Student: The target is a CopG family transcriptional regulator from Actinomycetes, possibly a single domain of it: MADHVVPGEGPMTAVSVSMHSGTIGAVRGRVGKRGVSAYIEAAVQRQIERDNLDELIVAAEAEHGALTPEEISAKRKQLAAARERHHPGAA

The starting design is a 64-residue minibinder: EPELTFPLRFRVGGQEFEFESSDPDELAEAAEDALEEIRENAPDFLDSAERIILYFFLDYFDSQ

Here is the predicted structure of the unmutated complex.
């Protein structure tokens, strides 16, 4: 029930967190000390997106039952074949 | 009542994707386009996006 919040939107809010020094050190190594907040914001947004996708999958499996690997493979092949017929390599 | 309903909407890489066609051919084309964008811009999400779209096909056309 998070319909009233959109990740990445709204005013900046300061929060305090504790992390292992190795984690912060790795972040600083990648983006510099001035980039730490931006890196963390982006990483949290990606995690939220993944969690939301996982929830959709759980809901779909609750309704239909889990698809067999063979059913998944067949449907992927159907999508790939449709794409090849519509865009045969170049367009 | 189905949990995955028309329209299907999800967000990947800061971009929202939405599927709202009742025509299976149009839906397959939109899914194909979205998966190609995801493969290029957010490949870590590709497998999950494919699964959701596959379930959406089943739910949308097989639903009571």

Where do they meet?

Tutor: Mostly along the target's helices. The binder's second helix lies against target L53, L56, I57, A60 and the loop residue L67, while its first helix meets target L79, R83 and H86. Charged side chains border these nonpolar patches. All structures and binding effects here are computed, with nothing measured at the bench. Each variant is compared with the reference, the best design so far.

Student: What does D to T at position 59 of the binder do?

Tutor: It is predicted to be neutral, so the reference stays. Binder D59 rests against target H64 and hydrogen-bonds to it, but sits near the like charge of target E63. Threonine keeps the bond while shedding both the repulsion and the packing, which may offset each other.

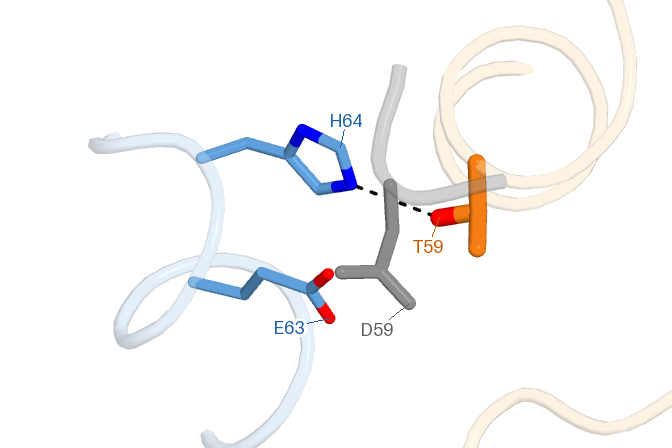
D to T at position 59, with the old side chain gray, the new one orange, and target E63 and H64 blue. The close-ups each come from a single predicted structure, whose polar contacts are dashed; the text follows the consensus of the predictions, so the two can differ.

Student: And Y to N at position 55?

Tutor: That variant is predicted to bind more weakly and is set aside. Binder Y55 lies against target A60, E61 and L67, hydrogen-bonding to E61 and the L67 backbone. With asparagine, the binder cannot be placed reliably, so blaming the loss of those contacts is an inference.

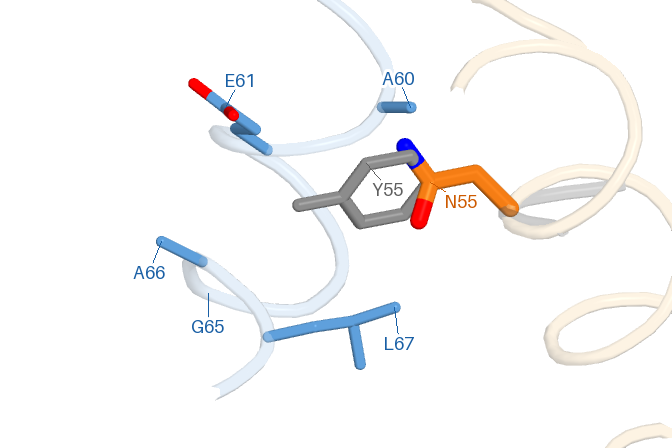
Y to N at position 55, overlaid on the earlier design's pose, near target A60, E61 and L67.

Student: What about F to L at position 45 with I to V at position 52?

Tutor: The modelled interaction gets stronger, and this becomes the reference. Binder L45 keeps the ring's contacts with target R46, R50 and L53, though not E49. V52, like isoleucine, meets target L53, L56 and I57. Salt bridges also appear from binder R11 to target E9 and binder D44 to target R46. Smaller nonpolar side chains may let the second helix settle better, but neither replacement can be credited alone.

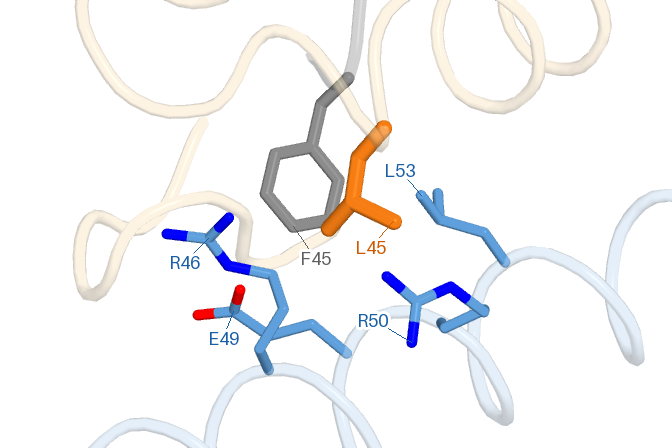
F to L at position 45, among target R46, E49, R50 and L53.

Student: How does V to E at position 12 fare with L to R at position 54?

Tutor: It is expected to be a far weaker binder, and is dropped. Binder V12, on the first strand, lies near target L53, and binder L54 rests on target I72 and K75. The variant has no dependable bound structure. Putting charges at nonpolar contacts is a plausible cause, though either could dominate.

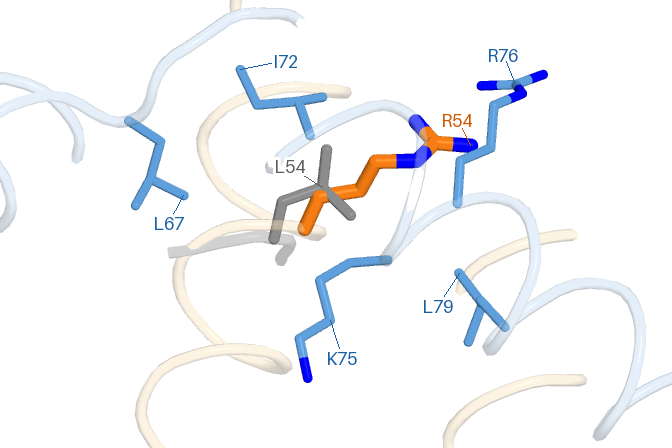
L to R at position 54, near target I72, K75 and R76.

Student: Suppose Y to N at position 55 comes with L to R at position 58.

Tutor: The pair is predicted to be tolerated, without displacing the reference. N55 still touches target A60 and L67 but loses tyrosine's hydrogen bonds. Where binder L58 only leaned on target K75, arginine reaches the target loop and hydrogen-bonds to the backbone of H64 and G65. Since N55 alone is unfavorable in the starting design, R58 may be compensating.

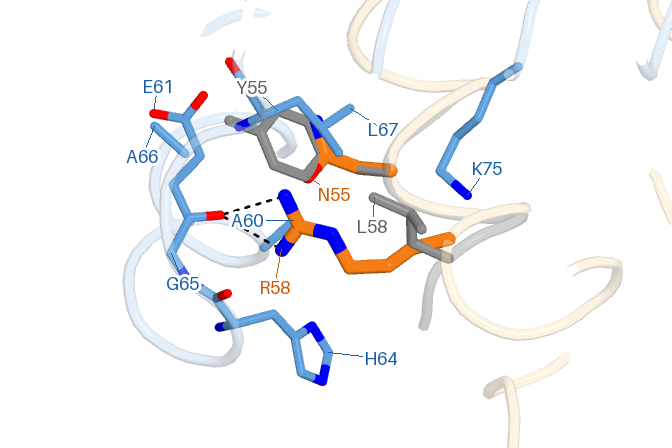
Y to N at position 55 and L to R at position 58, near target A60, H64, G65, L67 and K75.

Student: And S to W at position 48 with Y to R at position 55?

Tutor: Together they are predicted to be deleterious, and neither is kept. Binder S48 touches target L53, and tryptophan adds target R50 and D54. R55 trades tyrosine's hydrogen bonds for one to the target G65 backbone. Meanwhile binder L4 leaves target A60 and binder L45 leaves target L53, suggesting that the new side chains disturb the surrounding fit.

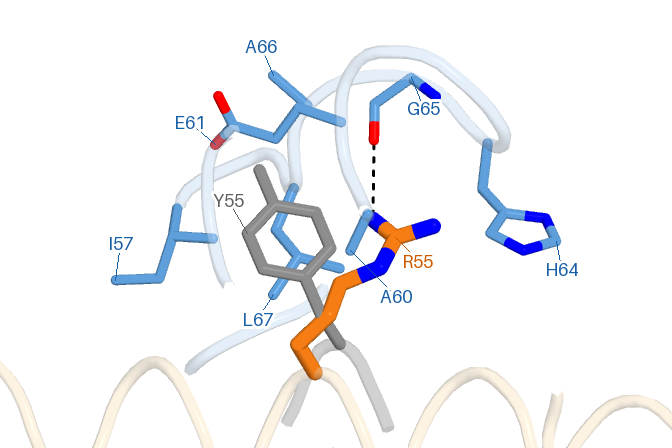
Y to R at position 55, beside target A60, H64, G65 and L67.

Student: What happens with L to R at position 58 and F to W at position 61?

Tutor: This variant is predicted to bind more tightly, and both replacements carry forward. R58 retains contact with target K75, adds H64 and L67, and hydrogen-bonds to the target backbone at A60 and G65. Binder F61 has no consistent partner, whereas the larger tryptophan reaches target Q78 and L79. Arginine suits exposed backbone carbonyls and tryptophan can cover a leucine, so both may contribute.

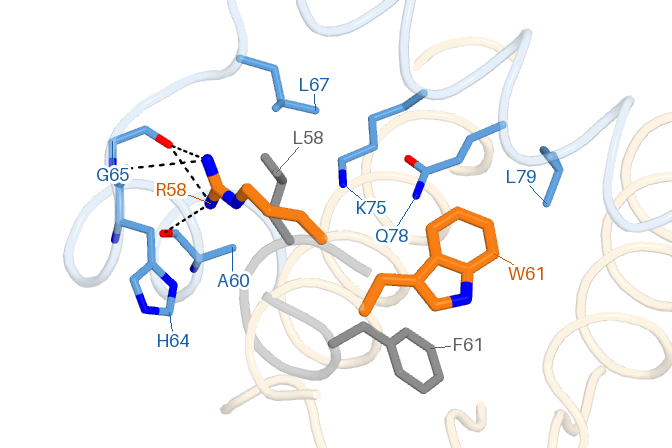
L to R at position 58 and F to W at position 61, near target A60, G65, K75, Q78 and L79.

Student: What about E to K at position 50?

Tutor: The modelled interaction gets weaker, so glutamate stays. Binder E50 forms a salt bridge with target R76, while lysine finds no lasting contact. Losing that charge pair is the likely cost.

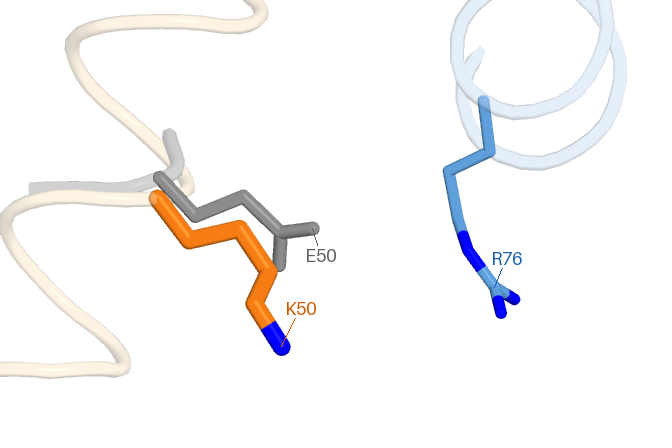
E to K at position 50, with target R76.

Student: And E to L at position 32?

Tutor: That replacement is predicted to be beneficial and joins the reference. From the first helix, both side chains lie against target L79 and R83. Leucine probably suits L79 and the hydrocarbon stem of R83 better than a partly buried carboxylate does. Binder E29 also gains contact with target R83.

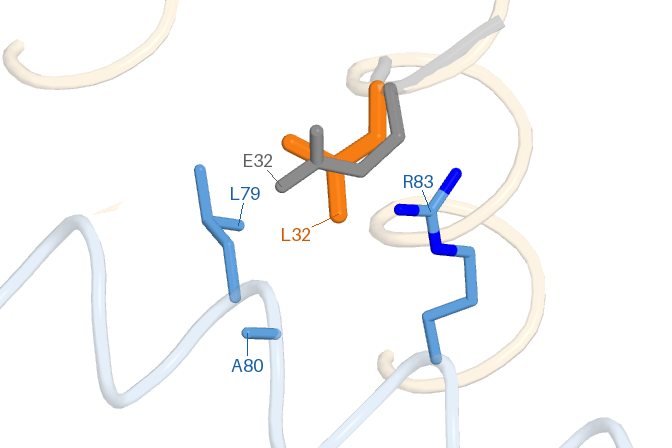
E to L at position 32, beside target L79, A80 and R83.

Student: How about V to A at position 12 with Y to N at position 55?

Tutor: The combination is predicted to be neutral, leaving the reference as it is. Binder V12 only grazes target E49 and L53, and alanine still brushes E49. N55 keeps target A60 and L67 but gives up tyrosine's hydrogen bonds and wider contacts. Again, binder R58 is present and may hold the target loop well enough to cover the loss.

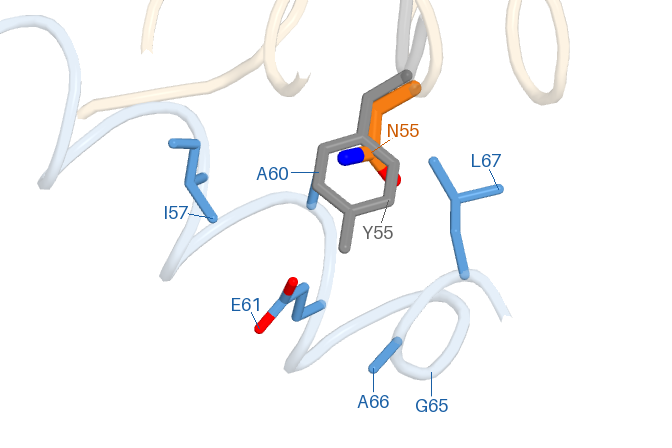
Y to N at position 55, near target I57, A60, E61 and L67.

Student: What follows from E to D at position 29 with Y to V at position 60?

Tutor: A weaker binder is expected, so neither is adopted. Binder E29 hydrogen-bonds to target H86; aspartate instead bonds to target H87 and forms a salt bridge with R83. However, binder D25 and E26 lose packing against target A82, R85 and H86. Neither residue at position 60 steadily touches the target. The cost could lie in those lost contacts or within the binder's own fold.

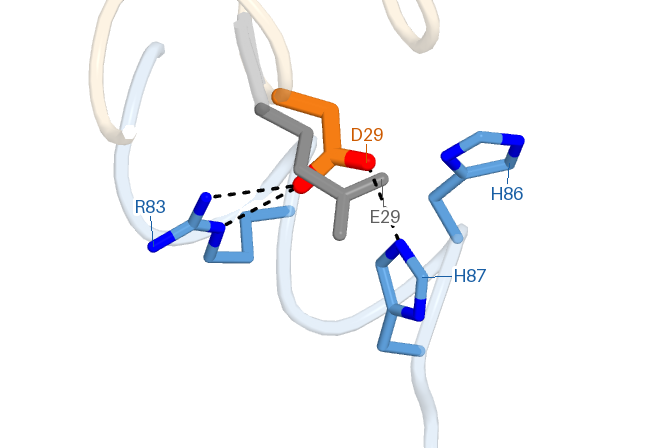
E to D at position 29, with target R83, H86 and H87.

Student: And L to F at position 32 with D to P at position 44?

Tutor: These are predicted to be very damaging and are discarded. F32 keeps leucine's partners and adds target A80. Binder D44 forms salt bridges with target R46 and R50, whereas proline scarcely reaches R50, and binder L45 loses target R46 too. Proline removes a charge and may distort the helix, but crowding by the phenylalanine cannot be excluded.

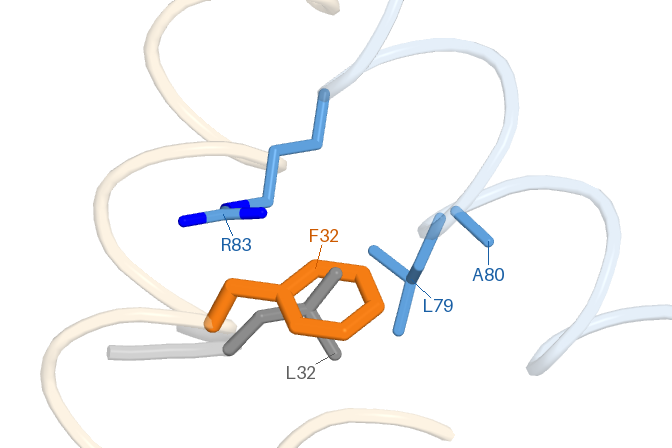
L to F at position 32, against target L79, A80 and R83.

Student: What does L to K at position 45 do?

Tutor: The variant is predicted to bind much more weakly, so leucine remains. Binder L45 nestles among target R46, R50 and L53. Lysine gains a salt bridge to target E49 but brings positive charge close to R50. This spot apparently needs a nonpolar side chain despite its charged surroundings.

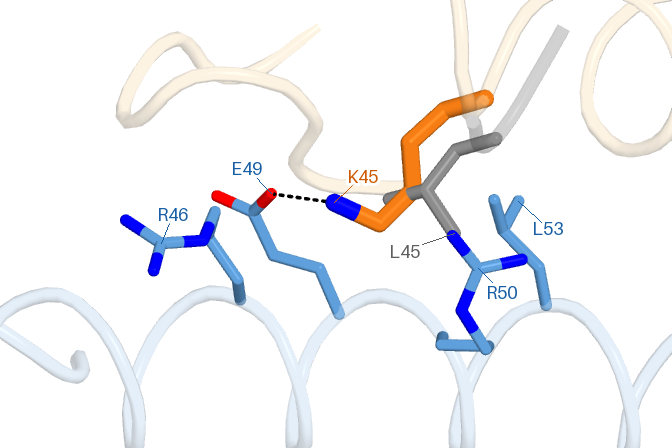
L to K at position 45, among target R46, E49, R50 and L53.

Student: What of V to A at position 12 with S to L at position 48?

Tutor: The modelled interaction weakens, and the reference holds. A12 gives up a faint contact with target L53. L48 extends serine's contact with that residue to target R50 and D54, while several first-helix contacts disappear. A12 also occurs in a neutral variant, and both bulky replacements at 48 occur in unfavorable ones, so I suspect size at 48, although no variant isolates it.

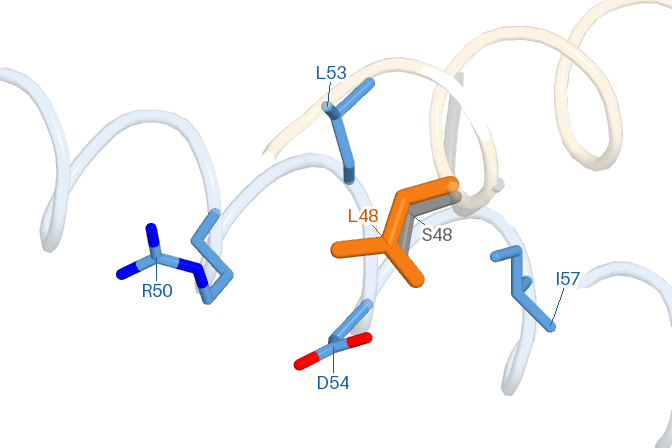
S to L at position 48, near target R50, L53 and D54.

Student: And A to P at position 49 with V to I at position 52?

Tutor: This is expected to be a much weaker binder and is not kept. Binder A49 just brushes target L53, and V52 sits on target L53, L56 and I57. No trustworthy arrangement emerges for the variant. Isoleucine fits in the starting design, so suspicion falls on proline, which lacks the backbone NH used in helical hydrogen bonds.

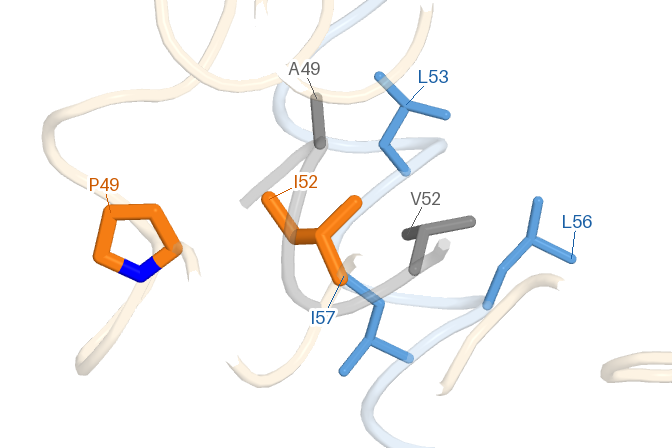
A to P at position 49 and V to I at position 52, near target L53, L56 and I57.

Student: How does E to R at position 20 fare?

Tutor: It is predicted to be neutral, and the reference is unchanged. Neither side chain at this binder loop position holds a target contact, which probably explains the indifference to charge.

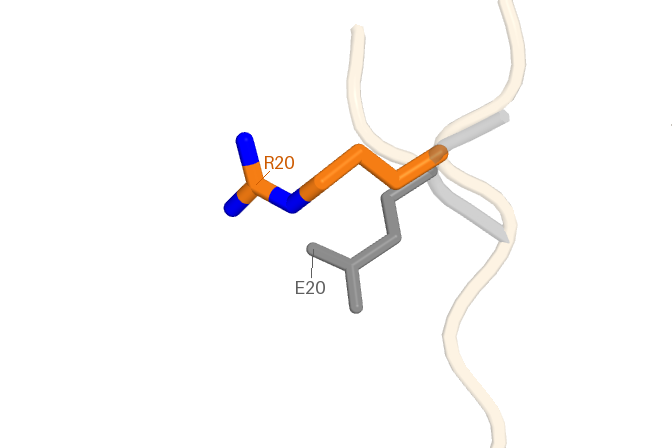
E to R at position 20, with no target residue close enough to draw.

Student: What about D to G at position 25 with D to Q at position 44?

Tutor: The pair is predicted to be tolerated, but is not carried forward. Glycine loses binder D25's salt bridge to target R85 and only skims the surface. Q44 exchanges the salt bridges to target R46 and R50 for a backbone hydrogen bond with R50. The contacts do not explain why this costs so little. It does suggest that lost charge alone cannot account for the P44 variant.

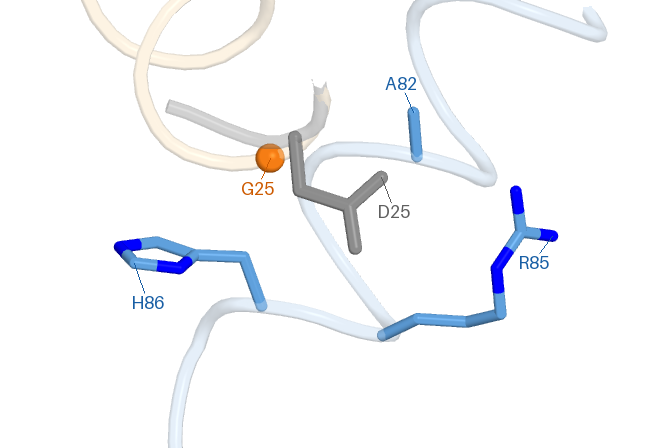
D to G at position 25, near target A82, R85 and H86.

Student: And V to Q at position 52 with D to S at position 59?

Tutor: The modelled interaction gets far weaker, and both are dropped. Of valine's partners, target L53, L56 and I57, glutamine keeps only L56. S59 loses aspartate's hydrogen bond to target H64. A polar amide on that nonpolar patch seems the larger problem, but the lost bond may matter too, since the neutral T59 retains it.

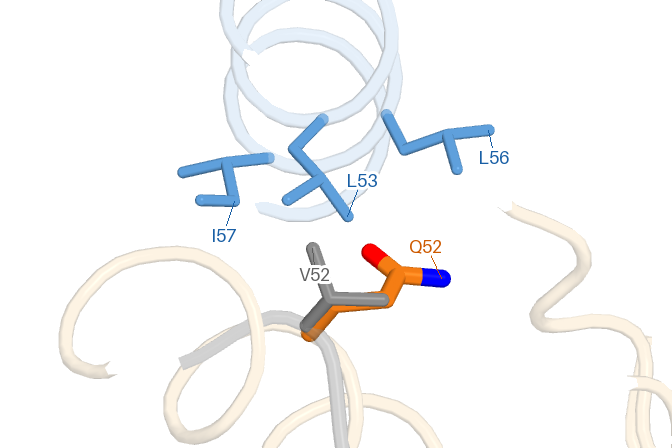
V to Q at position 52, beside target L53, L56 and I57.

Student: Which design is best overall?

Tutor: The one combining E to L at position 32, F to L at position 45, I to V at position 52, L to R at position 58 and F to W at position 61. It is predicted to bind far more tightly than the start, with a confidently modelled interface. Its sequence is: EPELTFPLRFRVGGQEFEFESSDPDELAEAALDALEEIRENAPDLLDSAERVILYFFRDYWDSQ

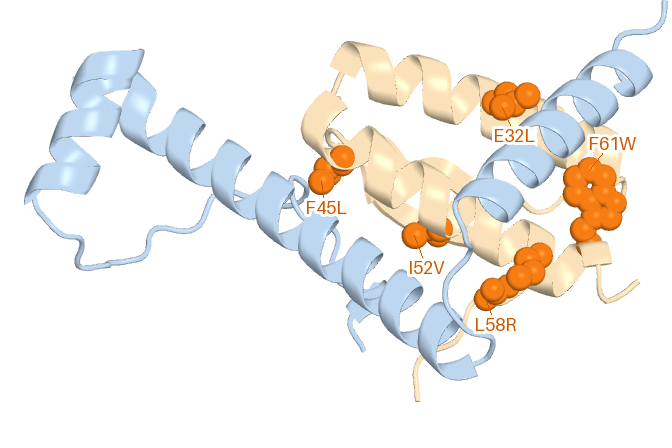
The final complex, with the target pale blue, the binder pale orange, and side chains that differ from the start as orange spheres.

Student: So what does this target want from a binder?

Tutor: The predictions favor modest nonpolar side chains at binder positions 45 and 52, over the patch around target L53, and leucine at 32, perhaps aided by tryptophan at 61, over target L79. Between those patches, they favor binder Y55 and R58 hydrogen-bonding to the target loop, with the tyrosine seemingly less critical once arginine is there. Binder E50 should stay acidic opposite target R76, whereas the salt bridges of binder D25 and D44 look dispensable.

They argue against lysine at binder positions 45 and 50. Less certainly, because the replacements come in pairs, they disfavor bulk at 48, a polar residue at 52, charges at 12 and 54 together, and proline in the second helix. An added contact is no promise of tighter predicted binding when the surrounding fit suffers.